The target is a metallopeptidase family protein from Actinomycetes: MVDVSPERFDALVDEAIDRIPTQFLDQLDQVIIQVHPYNLDEPTLLGLYEGIPLTERSNNHWGPPDQISLYRDMLCRISRTEEELVEQIRVTLLHEIGHYFGLEEEDLDRLGYG

The starting design is an antibody Fv: VH: QVQLVQSGAEVKKPGASVKVSCKASGYTSTFFGLNWMRQAPGQGLEWMGWILVFVGVTKYADKFQGRVTFTLDTSISTAYMELSRLRSDDTAVYYCARDDMELEASLYWGQGTLVTVSS VL: DVVMTQSPLSLPVTLGQPASISCRSSQSLDRSSGNSGLHWYLQKPGQSPQLLIYKGSNRASGVPDRFSGSGSGTDFTLKISRVEAEDVGVYYCMQDFKSPFTFGQGTKLEIK

In silico complex, binder last:
């Protein structure tokens, strides 16, 4: 597992975001990305999308912005280097963005984001 | 390797529409951003927009908003660009280009489709 | 929109000599990773554009090492250390940092 400070982790998240194509980043303007140590209910999660997928939105959507949570402890645990951590963060972000687009787990597996 | 094969040249009158196809072969890639560009004779490249292949979300350059539509037929691995209300200054070679996931840049380009708009 | 300005627009070069093409953007293209949302393409006569340099300075696969990209912020440069006959064509810089994606005007490289 890689050992990084919370500040270094946030910098690596910024680097991972820079590795996401602009087409996806354009969609993230509607989504807040947050970092947490772990998920209380499922501690092995790497990330979690919370919100109403694009395919299910209504014209009168209001309320707090959609969120993608990244779980630092598990991401670091499965990564051996900072480069592996950046790539793992990137893959996890793309997976959760897929949920924003309304993709199911089998769709994400087929696209290589599972 | 990924190859993109576009439909053949077309001649259209002003006011008509054109639909250019872009068929992908050699399925690979974990990412499917497809850009559409055009190039008027003797001029530079102009970005028209993109489509995210796996979900069909589109972005159009403001200049083309309301006249261009990108669509997909995933059953035959083919994308389409339709441009309506054609004018003579729409005469150009139209290109599709697919992003490469690791490069995050358009690596694979179609051969181009000449669309000529003349009265 | 991000405006991309290339210079020169016409570049006659003696075979075997170096060439340099400038691209300036109307706003910074820097990403926090140190990479830039700036790419270089070559369009040889009668062909589709082909990727030469991506993210400011990385050579695409199969691109000879006589091609190099450099720069950051708003100023970018493509260099060819020794021009060969096969390098003839139009060179474009392109940014995909911010939608809409935009190209420079193109630089036509010719052997004089």
């Amino acid at each position: 597992m890689v050992d990084v400070s919370p500040e270094r982790f946030d910098a690596l998240v910024d680097e991972a975001i820079d590795r996401i194509p602009t087409q996806f980043l354009d969609q993230l303007d509607q989504v807040i990305i947050q970092v947490h140590p772990y998920n209380l209910d499922e501690p092995t999660l790497l990330g979690l999308y919370e919100g109403i997928p694009l395919t299910e939105r209504s014209n009168n959507h209001w309320g707090p912005p959609d969120q993608i949570s990244l779980y630092r402890d598990m991401l670091c645990r499965i990564s051996r280097t900072e480069e592996e951590l950046v790539e793992q963060i990137r893959v996890t972000l793309l997976h959760e963005i897929g949920h924003y687009f309304g993709l199911e787990e089998e769709d994400l597996d087929r696209l290589g984001y599972g | 390797q990924v190859q993109l094969v576009q439909s053949g040249a077309e001649v259209k009158k002003p006011g008509a529409s054109v639909k250019v196809s872009c068929k992908a072969s050699g399925y690979t890639s974990t990412f499917f951003g497809l850009n559409w560009m055009r190039q008027a004779p003797g001029q530079g490249l102009e970005w028209m927009g993109w489509i995210l292949v796996f979900v069909g979300v589109t972005k159009y350059a403001d200049k083309f908003q309301g006249r261009v539509t990108f669509t997909l037929d995933t059953s035959i691995s083919t994308a389409y660009m339709e441009l309506s209300r054609l004018r003579s200054d729409d005469t150009a070679v139209y290109y599709c280009a697919r992003d490469d996931m690791e490069l995050e840049a358009s690596l694979y380009w179609g051969q181009g489709t000449l669309v000529t708009v003349s009265s | 929109d991000v405006v991309m300005t290339q210079s020169p627009l016409s570049l006659p070069v003696t075979l075997g000599q170096p060439a340099s093409i400038s691209c300036r953007s109307s706003q910074s293209l820097d990403r926090s990773s140190g990479n830039s949302g700036l790419h270089w393409y070559l369009q040889k006569p009668g062909q589709s554009p082909q990727l030469l340099i991506y993210k400011g300075s990385n050579r695409a696969s199969g691109v000879p090492d006589r091609f190099s990209g450099s720069g950051s912020g708003t100023d970018f440069t493509l260099k060819i250390s020794r021009v060969e006959a096969e390098d003839v064509g139009v060179y474009y810089c392109m940014q995909d940092f911010k939608s809409p994606f935009t190209f420079g005007q193109g630089t036509k490289l010719e052997i004089k």

The site is mostly helical. One part runs from target Asp14 to Gln27 and mixes charged and polar side chains with Ile20, Pro21 and Phe24. The other is largely hydrophobic, including Leu54, Leu94, Phe101, Leu103, Leu111 and Tyr113, along with the charged Arg90, Asp107 and Arg110.

Binder residues are marked VH or VL and numbered sequentially along each chain. Every structure and every effect on binding here is a computational judgement of a predicted interface, not a measurement. Each mutant is compared with the parent, meaning the best design up to that point.

VH G33D, in CDR-H1, underperforms the starting design in silico. Neither version is placed reliably on the target, so contacts cannot explain the difference. Aspartate adds bulk and negative charge where there was no side chain, and either could be responsible.

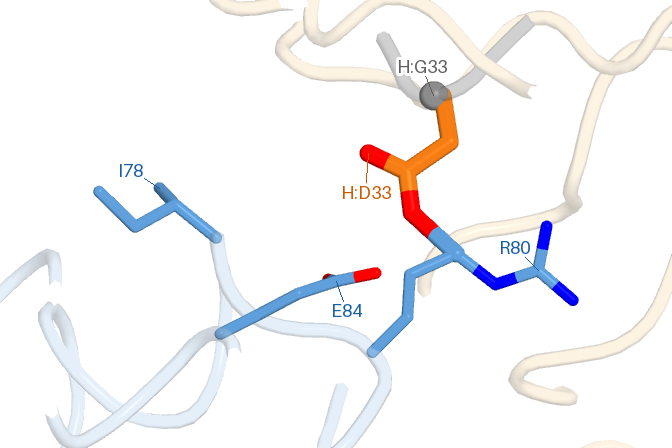
VH G33D is shown near target Ile78, Arg80 and Glu84, with the parent overlaid on the mutant pose, the old residue in gray, the new one in orange and target residues in blue. Each close-up shows one of several predicted models, with close polar atoms joined by dashes; the text counts only contacts that most of the models share.

With VH V57Y, in CDR-H2, the modelled interface deteriorates. A compact branched side chain becomes a large aromatic one, but the docking is too uncertain to say whether it crowds anything.

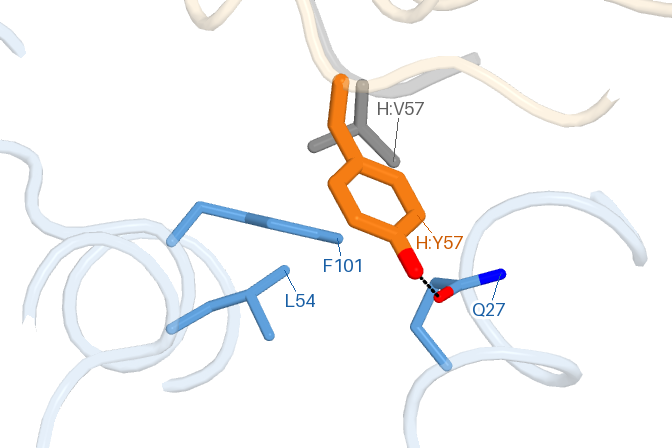
VH V57Y is shown with target Gln27, Leu54 and Phe101.

VL R31W, in CDR-L1, also underperforms in silico. It trades a flexible, positively charged side chain for a rigid indole, and no dependable pose shows which difference matters.

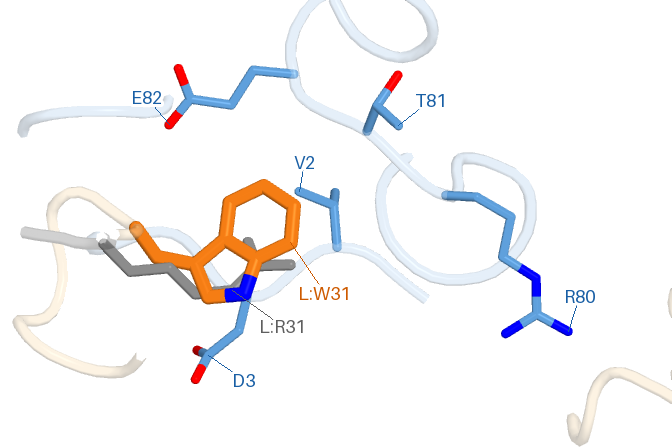
VL R31W is shown near target Val2, Asp3, Arg80 and Glu82, with the parent overlaid.

VH L52H makes the modelled interface worse. Losing hydrophobic character in CDR-H2 is a possible cause, although the binding geometry is unresolved with either residue.

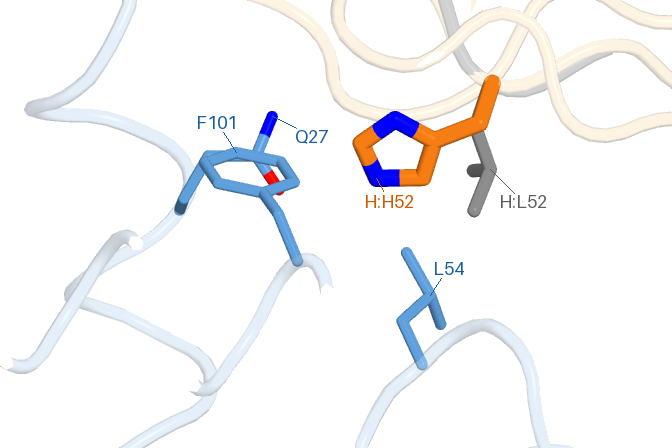
VH L52H is shown near target Gln27, Leu54 and Phe101, with the parent overlaid.

The VL F101Y mutant, in CDR-L3, underperforms the parent in silico. It adds only a hydroxyl, which can be costly if buried without a partner, but there are no trustworthy contacts to test that idea.

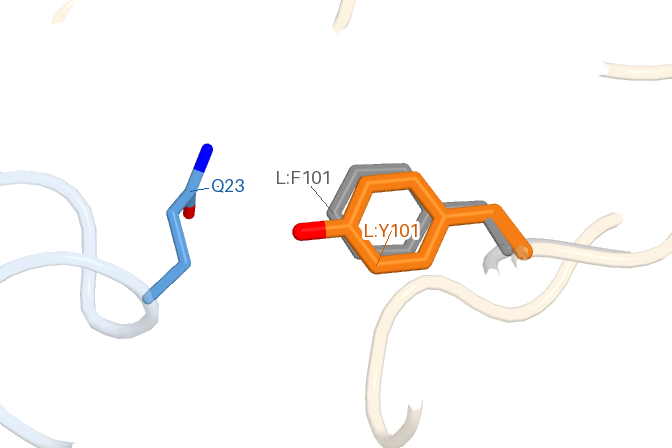
VL F101Y is shown beside target Gln23, with the parent overlaid.

VH M101N leaves the modelled interface about level with the parent's. The shorter, polar side chain in CDR-H3 does not settle the docking, and methionine stays.

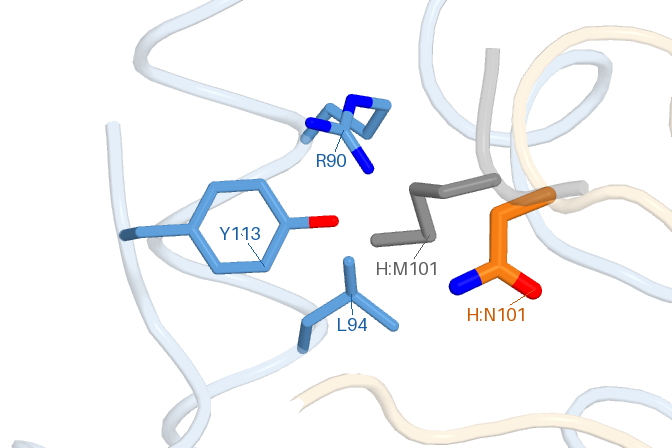
VH M101N is shown with target Arg90, Leu94 and Tyr113.

With VL F101N, the modelled interface deteriorates, and the pose remains uncertain. Since tyrosine and asparagine both fall short of phenylalanine, this position may prefer a wholly nonpolar side chain. The starting design is still the parent.

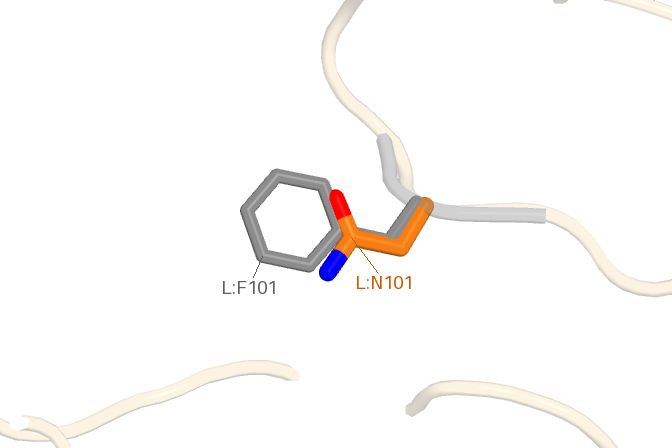
VL F101N is shown with the parent overlaid and no target residue close enough to draw.

VH E104L, in CDR-H3, outperforms the parent in silico by a wide margin. The Fv now takes a well-defined position, with VH Leu104 resting against target Arg19 and Pro21. A proline ring and the aliphatic stem of an arginine offer a nonpolar surface. Leucine probably suits it because it can cover that surface without the cost of stripping water from a carboxylate. This mutant becomes the parent.

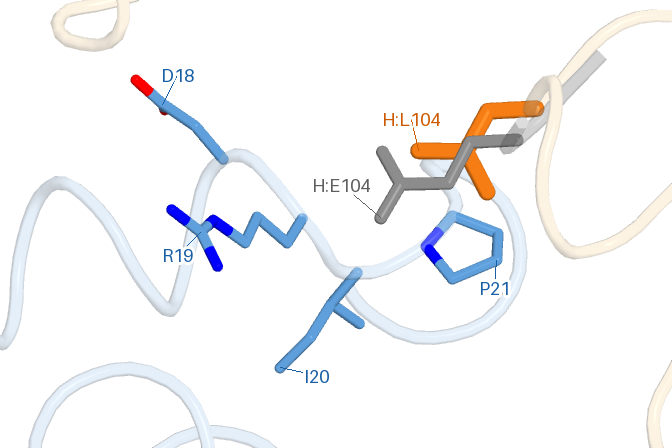
VH E104L is shown with target Asp18, Arg19, Ile20 and Pro21.

VH S29Q, in CDR-H1, makes no appreciable difference in silico. Serine only grazes target Leu111, and glutamine finds no lasting partner despite its longer reach. Little is lost or gained, and serine is retained.

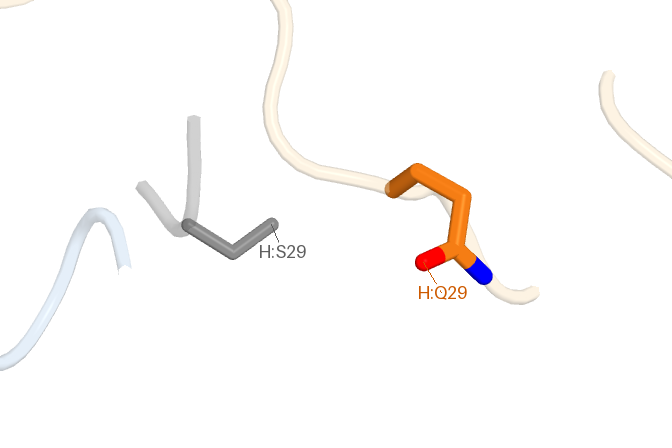
VH S29Q is shown with the parent overlaid and no target residue within drawing range.

The VH F54Y mutant, in CDR-H2, performs much like the parent in silico. Both rings lie against target Leu111, and tyrosine adds a hydrogen bond to target Arg110. That bond may do little more than replace bonds to water, which would explain the lack of a net gain. The mutation is not carried forward.

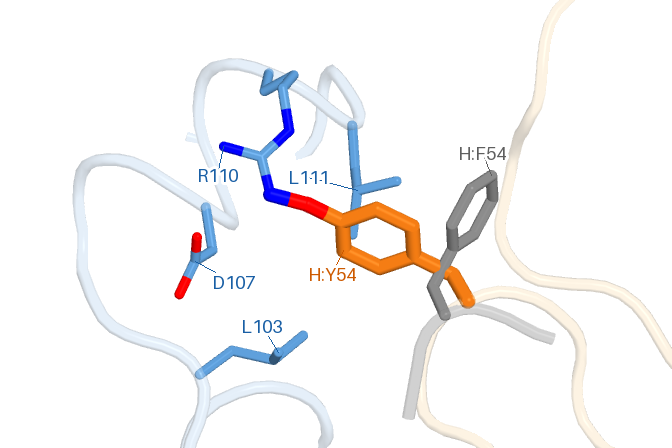
VH F54Y is shown with target Leu103, Asp107, Arg110 and Leu111.

With VH F31R, in CDR-H1, the modelled interface deteriorates. Phenylalanine sits among target Phe24, Leu111 and Tyr113. Arginine keeps the Leu111 contact and makes a backbone hydrogen bond with Tyr113, but gives up the packing against both aromatic residues. New contacts from VH Phe54 to target Leu103 and from VH Met101 to target Tyr113 do not make up the difference. This hydrophobic cluster appears to favor a ring over a charge, and phenylalanine stays.

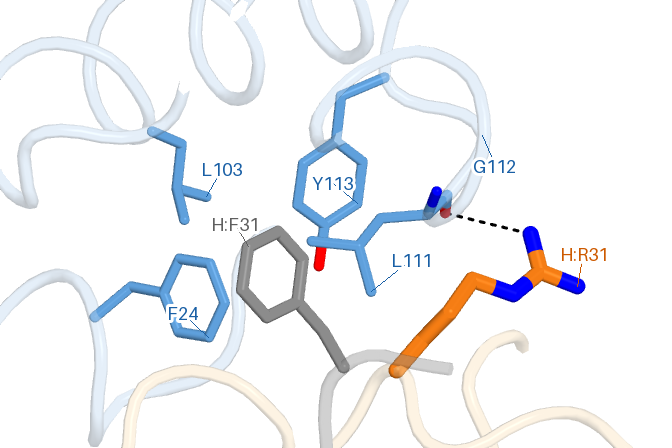
VH F31R is shown with target Phe24, Leu103, Leu111 and Tyr113.

VL S99H, in CDR-L3, underperforms severely in silico. Serine hydrogen-bonds to target Asp26, whereas with histidine the whole Fv loses its reliable placement. A likely reading is that a small hydroxyl fits beside this carboxylate and the bulkier imidazole does not. The parent is unchanged.

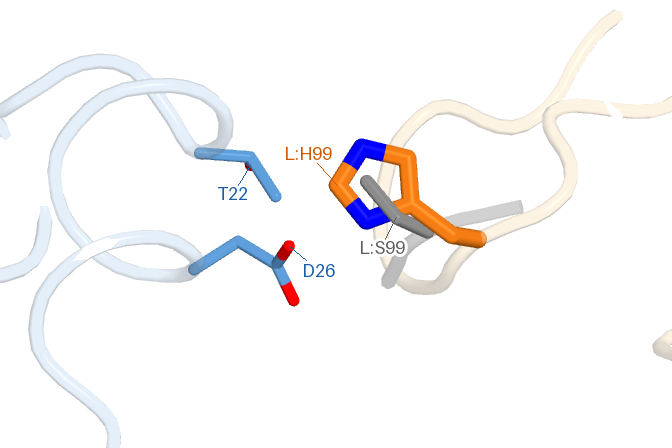
VL S99H is shown with target Thr22 and Asp26.

VH S29A leaves the modelled interface essentially as good as before. The marginal contact with target Leu111 disappears, while VH Phe32 comes to rest on target Pro21. With both glutamine and alanine neutral here, the side chain at VH position 29 seems to contribute little, and the parent keeps serine.

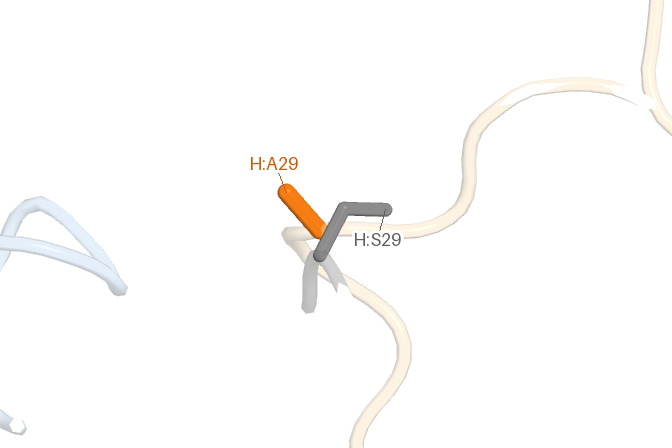
VH S29A is shown with no target residue near enough to include.

With VH G33P, the modelled interface improves. Glycine only brushes target Gln23, but the proline ring fits against Pro21, Gln23 and Phe24. Elsewhere, VH Phe54 picks up target Leu103 and Asp107, and VH Lys59 forms a salt bridge with target Asp26. Proline plausibly fills a gap with nonpolar surface and may also stiffen CDR-H1. A preference for compact, uncharged bulk would fit the earlier result with aspartate too, although that mutant had a different parent. G33P joins VH E104L in the new parent.

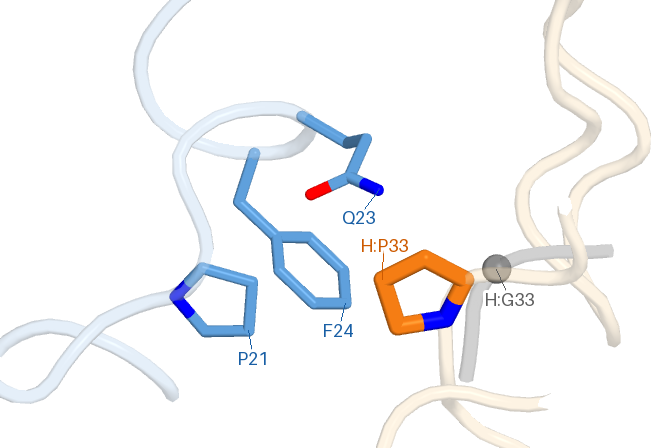
VH G33P is shown with target Pro21, Gln23 and Phe24.

VL D96N, in CDR-L3, outperforms that parent in silico. Both residues make a backbone hydrogen bond with target Thr22, and the only other change is that VH Trp50 loses contact with target Asp26, so the contacts do not explain the gain. One possibility is that removing a negative charge eases the approach to an acidic stretch of the target that includes Asp18 and Asp26. The mutation is carried forward.

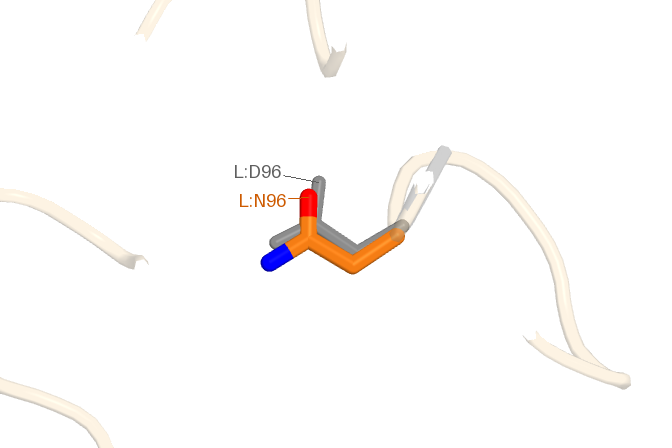
VL D96N is shown with no target residue close enough to draw.

VH P33A underperforms the parent in silico. Alanine still meets target Gln23 but no longer reaches Pro21 or Phe24. VH Trp50 also loses target Gln27, and VH Phe54 loses target Leu103 and Asp107. Those Phe54 contacts arrive with proline and leave with it, suggesting that the ring helps seat CDR-H2 as well as filling space itself. Proline is retained.

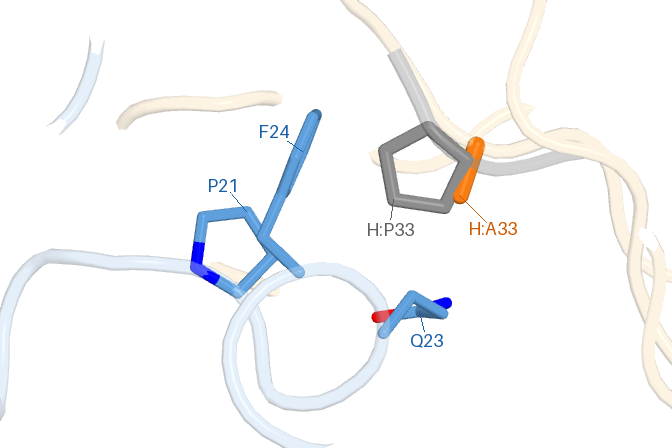
VH P33A is shown with target Pro21, Gln23 and Phe24.

The best design of the series carries VH G33P, VH E104L and VL D96N, and far outperforms the start in silico: VH: QVQLVQSGAEVKKPGASVKVSCKASGYTSTFFPLNWMRQAPGQGLEWMGWILVFVGVTKYADKFQGRVTFTLDTSISTAYMELSRLRSDDTAVYYCARDDMELLASLYWGQGTLVTVSS VL: DVVMTQSPLSLPVTLGQPASISCRSSQSLDRSSGNSGLHWYLQKPGQSPQLLIYKGSNRASGVPDRFSGSGSGTDFTLKISRVEAEDVGVYYCMQNFKSPFTFGQGTKLEIK

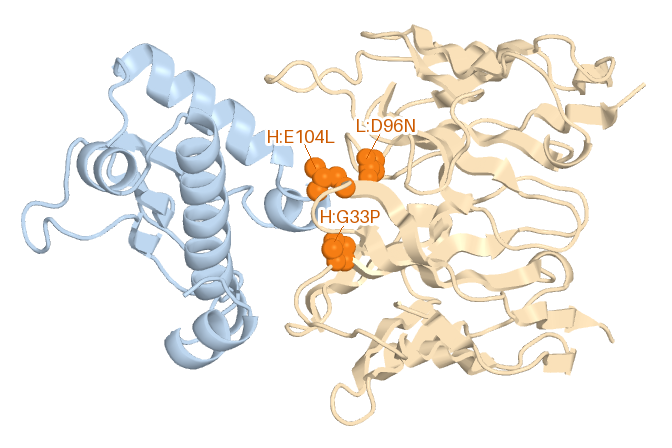
The final complex is shown with the target in pale blue, the binder in pale orange and the side chains that differ from the start as orange spheres.

The predictions favor a binder that covers the target's nonpolar surface with VH. Leucine at VH 104, against target Arg19, Ile20 and Pro21, gives the largest gain. Proline at VH 33 fits target Pro21, Gln23 and Phe24 better than glycine or alanine. VH Phe31 supplies an aromatic ring to the cluster of target Phe24, Phe101, Leu103, Leu111 and Tyr113. VH Leu52, Phe54, Val55 and Val57 extend that hydrophobic coverage.

Along the target's polar stretch, the models favor small, neutral hydrogen-bonding groups from VL: Ser99 for target Asp26, and Asn96 near target Thr22. VL Phe101 adds a nonpolar ring against target Thr22 and Gln23. The final model also has VL Ser32 and Ser33 bonding to target Asp18, and VH Asp99 to target Gln23, though no mutant tests these.

VH 29 tolerates glutamine or alanine, and VH 54 tolerates tyrosine, without predicted benefit. The neutral result at VH 101 is weaker evidence, as are the losses from aspartate at VH 33, histidine at VH 52, tyrosine at VH 57, tryptophan at VL 31 and added polarity at VL 101, because all come from uncertain poses. The predictions argue most clearly against glutamate at VH 104, arginine at VH 31, aspartate at VL 96, removing the proline ring at VH 33, and a bulky residue such as histidine at VL 99.